Interviewer: The target is damage-inducible protein DinB: MDYEFIAIPDAEIPRAREPIFQHLVNSYVSEANKTVSMWRAVPDDLLEYKPHEKTNSIRTILVHQLLSERRFFNQFVGTREPAVEELLPAGEKPLVQAYLEKYLWLVRNRLPQLAAGTSEWWLENRPFFGGLERERIWIFWRRVLHTCHHRTQVQSWLRLAGQHVPAIYGPSGDVKWAEADPTYSLEAAKRGG

The starting design is a 94-residue minibinder: GESLEDIVDEAIKEGGDDDPDFLYDAVDLAQSAEENLSGDPSAVGKVTPVVNDAVDLYSEKQMEVLRRAAALMSPEVQAVVEEAIANAERARAQ

Predicted structure:
Amino acid sequence: MDYEFIAIPDAEIPRAREPIFQHLVNSYVSEANKTVSMWRAVPDDLLEYKPHEKTNSIRTILVHQLLSERRFFNQFVGTREPAVEELLPAGEKPLVQAYLEKYLWLVRNRLPQLAAGTSEWWLENRPFFGGLERERIWIFWRRVLHTCHHRTQVQSWLRLAGQHVPAIYGPSGDVKWAEADPTYSLEAAKRGG
Amino acid sequence: GESLEDIVDEAIKEGGDDDPDFLYDAVDLAQSAEENLSGDPSAVGKVTPVVNDAVDLYSEKQMEVLRRAAALMSPEVQAVVEEAIANAERARAQ
Repeated sequence: MDYEFIAIPDAEIPRAREPIFQHLVNSYVSEANKTVSMWRAVPDDLLEYKPHEKTNSIRTILVHQLLSERRFFNQFVGTREPAVEELLPAGEKPLVQAYLEKYLWLVRNRLPQLAAGTSEWWLENRPFFGGLERERIWIFWRRVLHTCHHRTQVQSWLRLAGQHVPAIYGPSGDVKWAEADPTYSLEAAKRGG
Repeated sequence: GESLEDIVDEAIKEGGDDDPDFLYDAVDLAQSAEENLSGDPSAVGKVTPVVNDAVDLYSEKQMEVLRRAAALMSPEVQAVVEEAIANAERARAQ
């Protein structure tokens, strides 16, 4: 598909316990749909693609993102660790669909936890790298931005590899904007307002 | 002693990484294996292939971080990690 694929529609976005935090839940889902849209544009035979000897492959980026989701759970939501097979696909050289399924599973499991967050929970200081402490909401945004950073690497590497790039943040060089705003849905915006 | 954060901080200070936070993947993998195996030692059959597949993608620096992280963990994790690194090194020598 030329446009954003909506893996998690507005109807599946849980209502935040405190309405002021609904935009965090909405943003997380919006970014997850964009990540899925970009990952599903990767041809299976390009999982090993590296544009430079010092870069990671596309497969390595996908694995990194799944492991980073685990760290998010450990560092600020405090939930049980997912089993290793729930985090990473099993088998020799999994295909793109397997990584997508794991990513969506992780996102869906996190959504109720984000929605349940109170002000005290979001503003709680948590241990972070280098002996630092950061508020849980700060760690949340670092994770979201980090996902976007690596998603952008995948997008750029698809372009370098001569592949079609879907329109997830407005038009791409291959796709004109089709009236949808991939930043957020109209329904999500109305709930925040 | 040495902590998991010290191991990664030391590897970052060595430099040469475009994306040094990928070094945390190695620690996360070892920790996940430890939690799974300590809770259910019979899970080795499920854990081993996932670790092998991940380590096959790792740089030499990530493998060294993983080796050092695993040394702080159970013998079961050490064994899984040592096998995965050996497999990756063997594949690259060819």

Where do they meet?

Designer: The binder's acidic second helix lies against the target's His64, Arg70, Arg71, His146 and His150, while its third helix covers the target's Val63, Leu88 and Ala90. All structures and outcomes here are computed, not measured.

Interviewer: What is the verdict on changing the binder's glycine 39 to glutamate and aspartate 53 to phenylalanine?

Designer: Beneficial, by prediction. On helix 2, Glu39 forms a salt bridge with target Arg80, where glycine offers no side chain. On helix 3, Phe53 replaces a glancing contact with packing against target Arg59, Val63 and Pro94. Either substitution could be responsible, and both enter the incumbent, the best design so far.

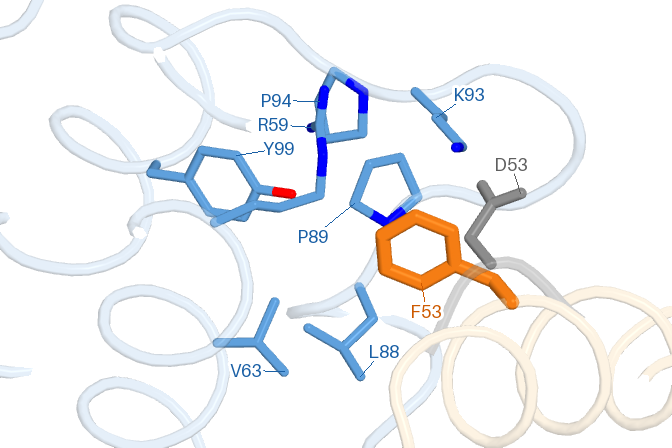
Aspartate 53 (gray) to phenylalanine (orange), with target residues including Arg59, Val63 and Pro94 in blue. Throughout, dashed lines are the polar contacts of just the one model drawn; the text goes by what most predictions agree on, which may be fewer bonds.

Interviewer: Suppose we add tyrosine 24 to phenylalanine and aspartate 28 to glutamate. Is it a poorer binder?

Designer: Yes, it is predicted to be poorer. On helix 2, Phe24 keeps target Phe129 and adds Arg71, while Glu28 bridges to target Arg70 as well as Arg71. Binder Phe22 loses target Thr60, but the contacts hardly explain the decline.

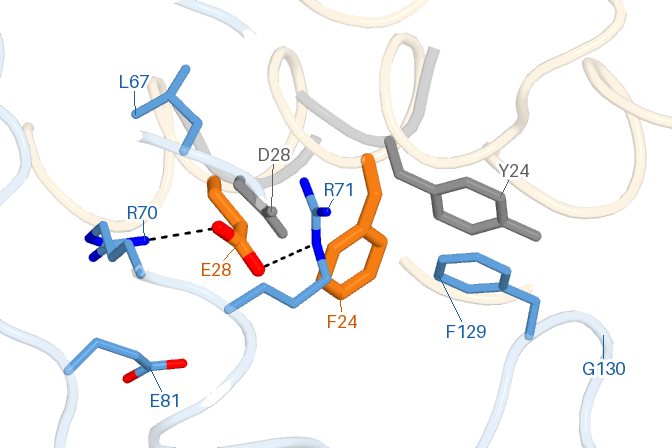
Aspartate 28 to glutamate and tyrosine 24 to phenylalanine, near target Arg70, Arg71 and Phe129.

Interviewer: Do aspartate 9 to leucine, asparagine 36 to alanine and glutamate 39 to alanine strengthen the hold?

Designer: No, modelled binding weakens. The alanines give up a hydrogen bond to target Glu85 and the bridge to target Arg80, and the binder shifts. Those losses probably matter more than helix 1's Leu9, which has no lasting contact.

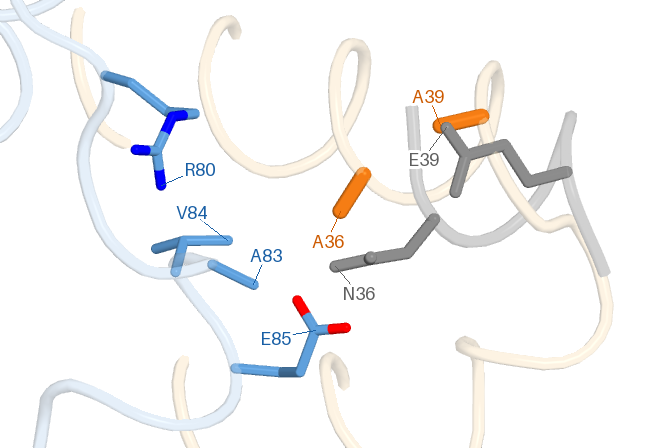
Asparagine 36 and glutamate 39 to alanine, near target Arg80 and Glu85.

Interviewer: Your verdict on tyrosine 24 to phenylalanine with phenylalanine 53 to glutamate?

Designer: Detrimental, in the model. Phe24 loses target Phe129. Glu53 hydrogen-bonds to the backbone of target Lys93 but abandons Arg59, Val63 and Pro94, a patch that seems to suit a ring better than an acid.

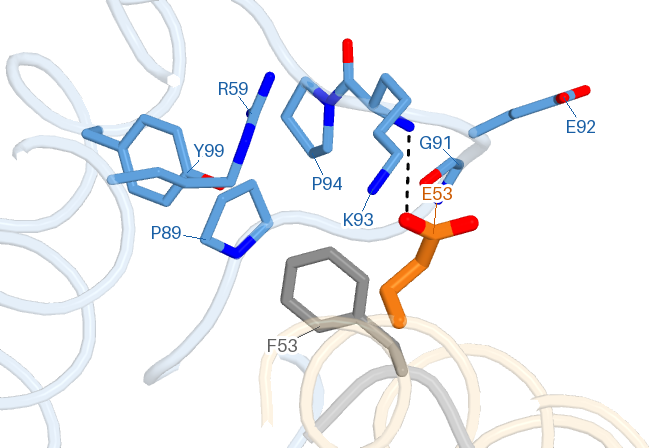
Phenylalanine 53 to glutamate, near target Arg59, Lys93 and Pro94.

Interviewer: Would tyrosine 24 to phenylalanine with valine 50 to leucine make a poorer binder?

Designer: Yes, far poorer by prediction, with no reliable placement. In the incumbent, helix 3's Val50 nestles against target Val84, Glu85 and Leu88. Leucine may be too bulky there, though this round doesn't isolate it.

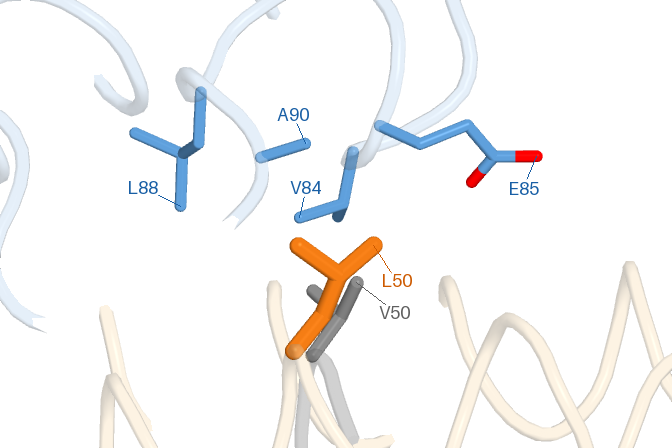
Valine 50 to leucine, near target Val84, Glu85 and Leu88.

Interviewer: Does the grip tighten with aspartate 9 to asparagine, aspartate 25 to lysine and glutamate 35 to valine?

Designer: No, predicted binding gets far weaker, and the pose is uncertain. On helix 2, Asp25 hydrogen-bonds to target His64 and pairs with Arg71, while binder Glu35 pairs with target Arg80. Both acids disappear, and lysine may repel Arg71.

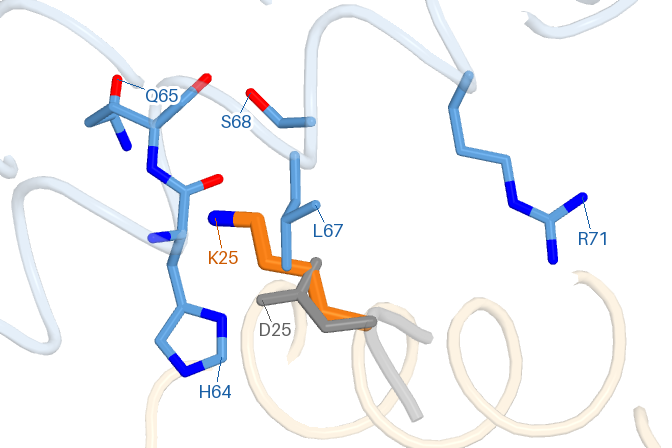
Aspartate 25 to lysine, near target His64, Leu67 and Arg71.

Interviewer: And the verdict on aspartate 25 to tryptophan alone?

Designer: Strongly detrimental, as computed, leaving no trustworthy pose. A large neutral ring presumably cannot replace a small acid fitted among target His64, Leu67 and Arg71.

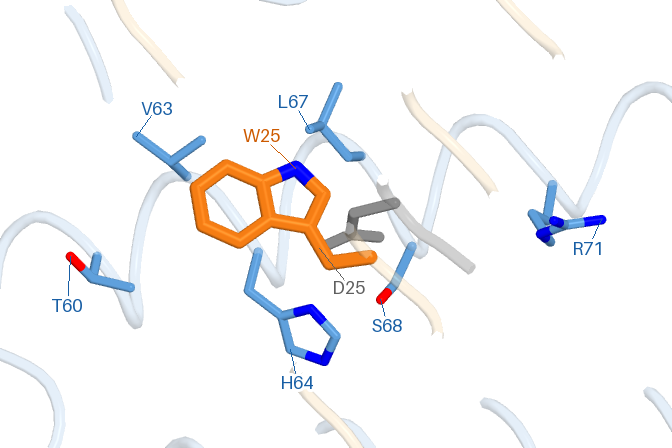
Aspartate 25 to tryptophan, near target His64, Leu67 and Arg71.

Interviewer: Suppose we take aspartate 9 to proline, aspartate 25 to proline and proline 49 to alanine. Poorer?

Designer: Yes, much poorer in the model, which cannot settle on a placement. Asp25's acid goes, as does the Pro49 ring that rests on target Ala90. The new prolines may also distort helices 1 and 2.

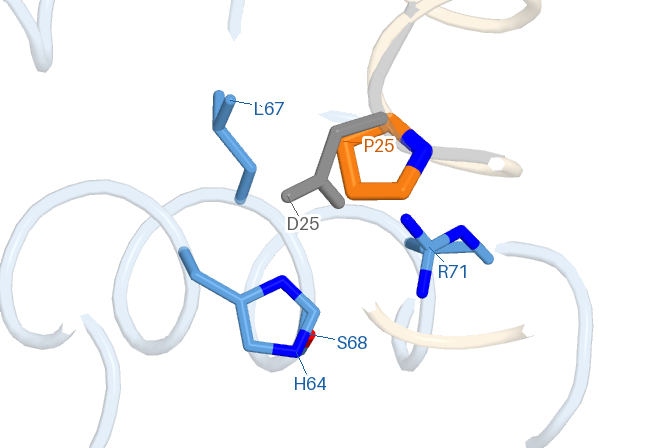
Aspartate 25 to proline, overlaid on the earlier pose near target His64 and Arg71.

Interviewer: Does serine 32 to glutamate strengthen the hold?

Designer: No, binding is expected to weaken. On helix 2, Glu32 gains a bridge to target Arg70 but loses serine's hydrogen bond to the backbone of target Val84. Binder Asn36 also loses target Glu85. Those hydrogen bonds may be worth more than the added charge pair.

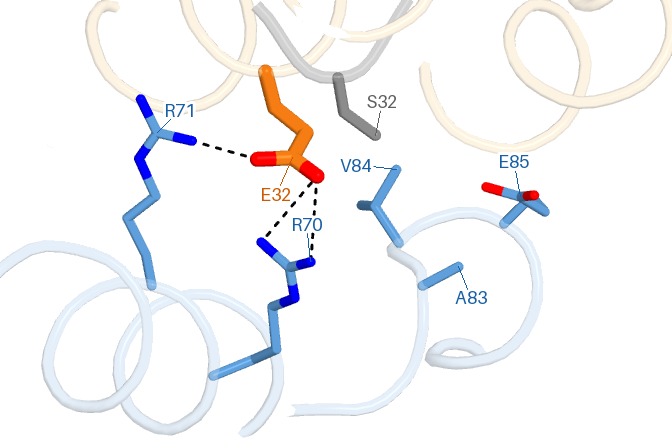
Serine 32 to glutamate, near target Arg70, Val84 and Glu85.

Interviewer: Verdict on aspartate 21 to leucine, phenylalanine 22 to tyrosine and aspartate 25 to leucine?

Designer: Strongly detrimental, by prediction, with no dependable pose. The leucines strip helix 2 of acids that pair with target Arg142 and Arg71. Tyrosine adds a hydroxyl where Phe22 fits against target Asn56, His64 and His150, though losing Asp25 might alone explain the drop.

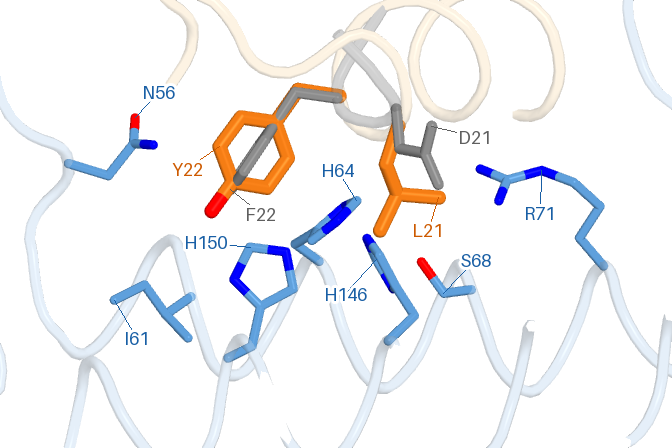
Phenylalanine 22 to tyrosine and aspartate 21 to leucine, overlaid on the earlier pose near target His64, His146 and His150.

Interviewer: Suppose we change asparagine 36 to lysine. Is the binder poorer?

Designer: No, it is predicted to be far better, so Lys36 joins the incumbent. This helix 2 position trades its hydrogen bond with target Glu85 for packing and a salt bridge, suggesting that this acidic spot rewards a positive partner. Nearby, binder Leu29 gains contact with target Val84.

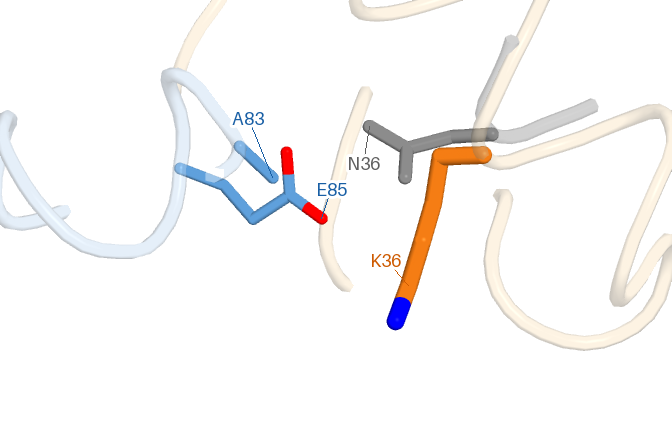
Asparagine 36 to lysine, near target Ala83 and Glu85.

Interviewer: Do aspartate 19 to leucine, phenylalanine 22 to aspartate and aspartate 25 to isoleucine strengthen the hold?

Designer: No, computed binding is far weaker, and the placement is unresolved. The binder loses Asp19, a loop residue that hydrogen-bonds to target His146 and His150, along with Phe22's ring and Asp25's acid. Any of these could contribute.

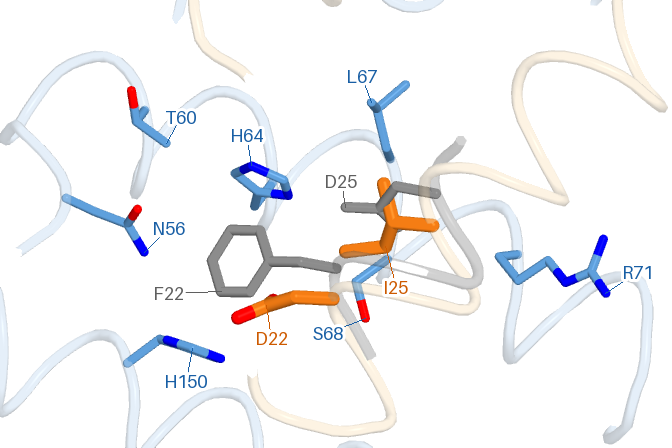
Aspartate 25 to isoleucine and phenylalanine 22 to aspartate, near target His64, Arg71 and His150.

Interviewer: Your verdict on aspartate 9 to glutamine, glutamate 35 to serine and glutamate 89 to arginine?

Designer: Beneficial, as modelled, and all three join the incumbent. Ser35 hydrogen-bonds to target Arg80 and removes an acid lying near target Glu81, perhaps easing repulsion. Gln9 only grazes target Gly130, and helix 5's Arg89 makes no lasting contact. Binder Lys36 loses its salt bridge, and no single substitution can claim the gain.

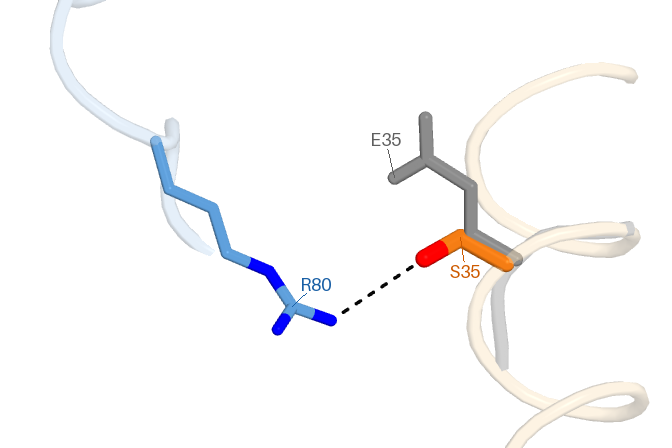
Glutamate 35 to serine, near target Arg80.

Interviewer: Would aspartate 21 to tyrosine make a poorer binder?

Designer: Yes, a far poorer one, by prediction. Tyrosine still touches target Phe129 but cannot form aspartate's bridge to Arg142, and binder Asp19 and Asp25 lose their links to target His146 and Arg71. This acid seems to support a wider polar network.

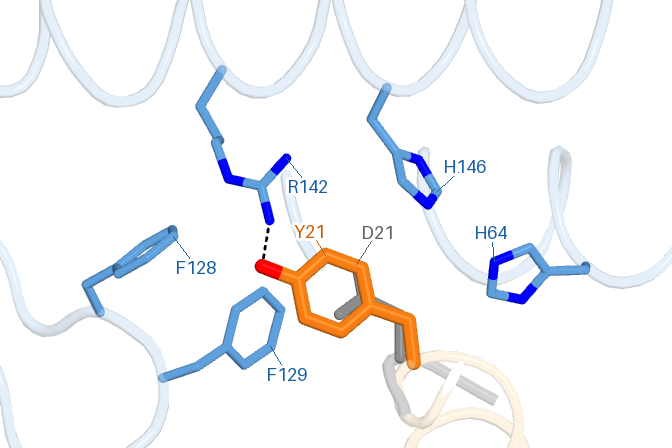
Aspartate 21 to tyrosine, near target Phe129, Arg142 and His146.

Interviewer: Does the grip tighten with tyrosine 24 to phenylalanine, glutamate 39 to glycine and threonine 48 to serine?

Designer: No, expected binding falls sharply. Without a hydroxyl, Phe24 loses the hydrogen bond to target Gly130's backbone, and Gly39 gives up the bridge to target Arg80. Both losses plausibly matter, whereas helix 3's position 48 has no regular contact either way.

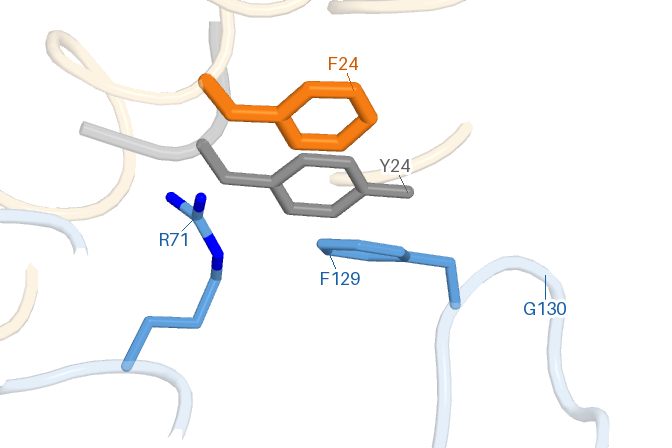
Tyrosine 24 to phenylalanine, near target Arg71, Phe129 and Gly130.

Interviewer: Verdict on leucine 29 to phenylalanine, serine 32 to glutamine and valine 47 to lysine?

Designer: Strongly detrimental, in the model. Phe29 leaves target Val84 for Val63 and Leu67, Gln32 loses serine's hydrogen bonds to target Arg70 and Val84, and helix 3's Lys47 loses a faint contact with target Glu85. Binder Ser35 and Glu39 both release target Arg80, so the added bulk may displace helix 2.

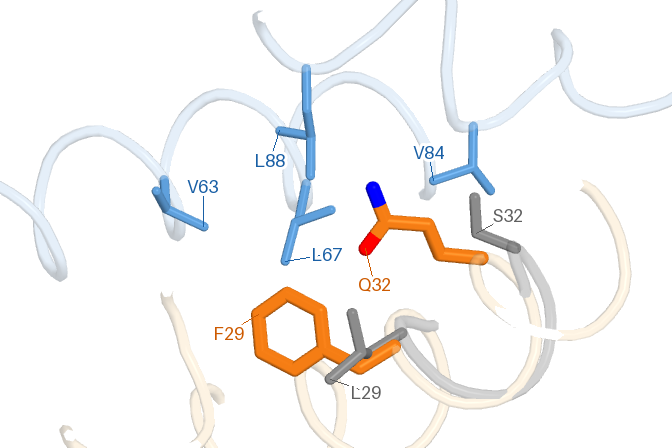
Serine 32 to glutamine and leucine 29 to phenylalanine, with the old binder overlaid on the new pose near target Val63, Leu67 and Val84.

Interviewer: Which design is best overall?

Designer: The one carrying Gln9, Ser35, Lys36, Glu39, Phe53 and Arg89. It is predicted to be far better than the start, with a confidently modelled interface: GESLEDIVQEAIKEGGDDDPDFLYDAVDLAQSAESKLSEDPSAVGKVTPVVNFAVDLYSEKQMEVLRRAAALMSPEVQAVVEEAIANARRARAQ

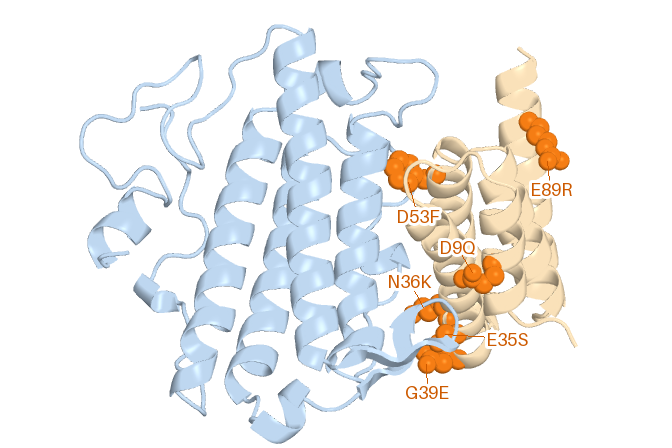
The final complex, with the target pale blue, the binder pale orange and side chains that differ from the start as orange spheres.

Interviewer: What does this target want from a binder?

Designer: The predictions favor binder acids at 19, 21, 25, 28 and 39, facing the target's histidines and arginines. Single substitutions make the clearest case for Asp21 and Asp25, a small hydrogen-bonding serine at 32, and lysine at 36 near target Glu85. Grouped substitutions support, less directly, the rings of Phe22, Tyr24 and Phe53, a compact Val50, and a neutral Ser35 near target Glu81.

They disfavor removing the acids at 21 or 25, lengthening position 32, or returning an acid to 53. Every variant lacking Tyr24's hydroxyl also fares worse, though that substitution never appears alone.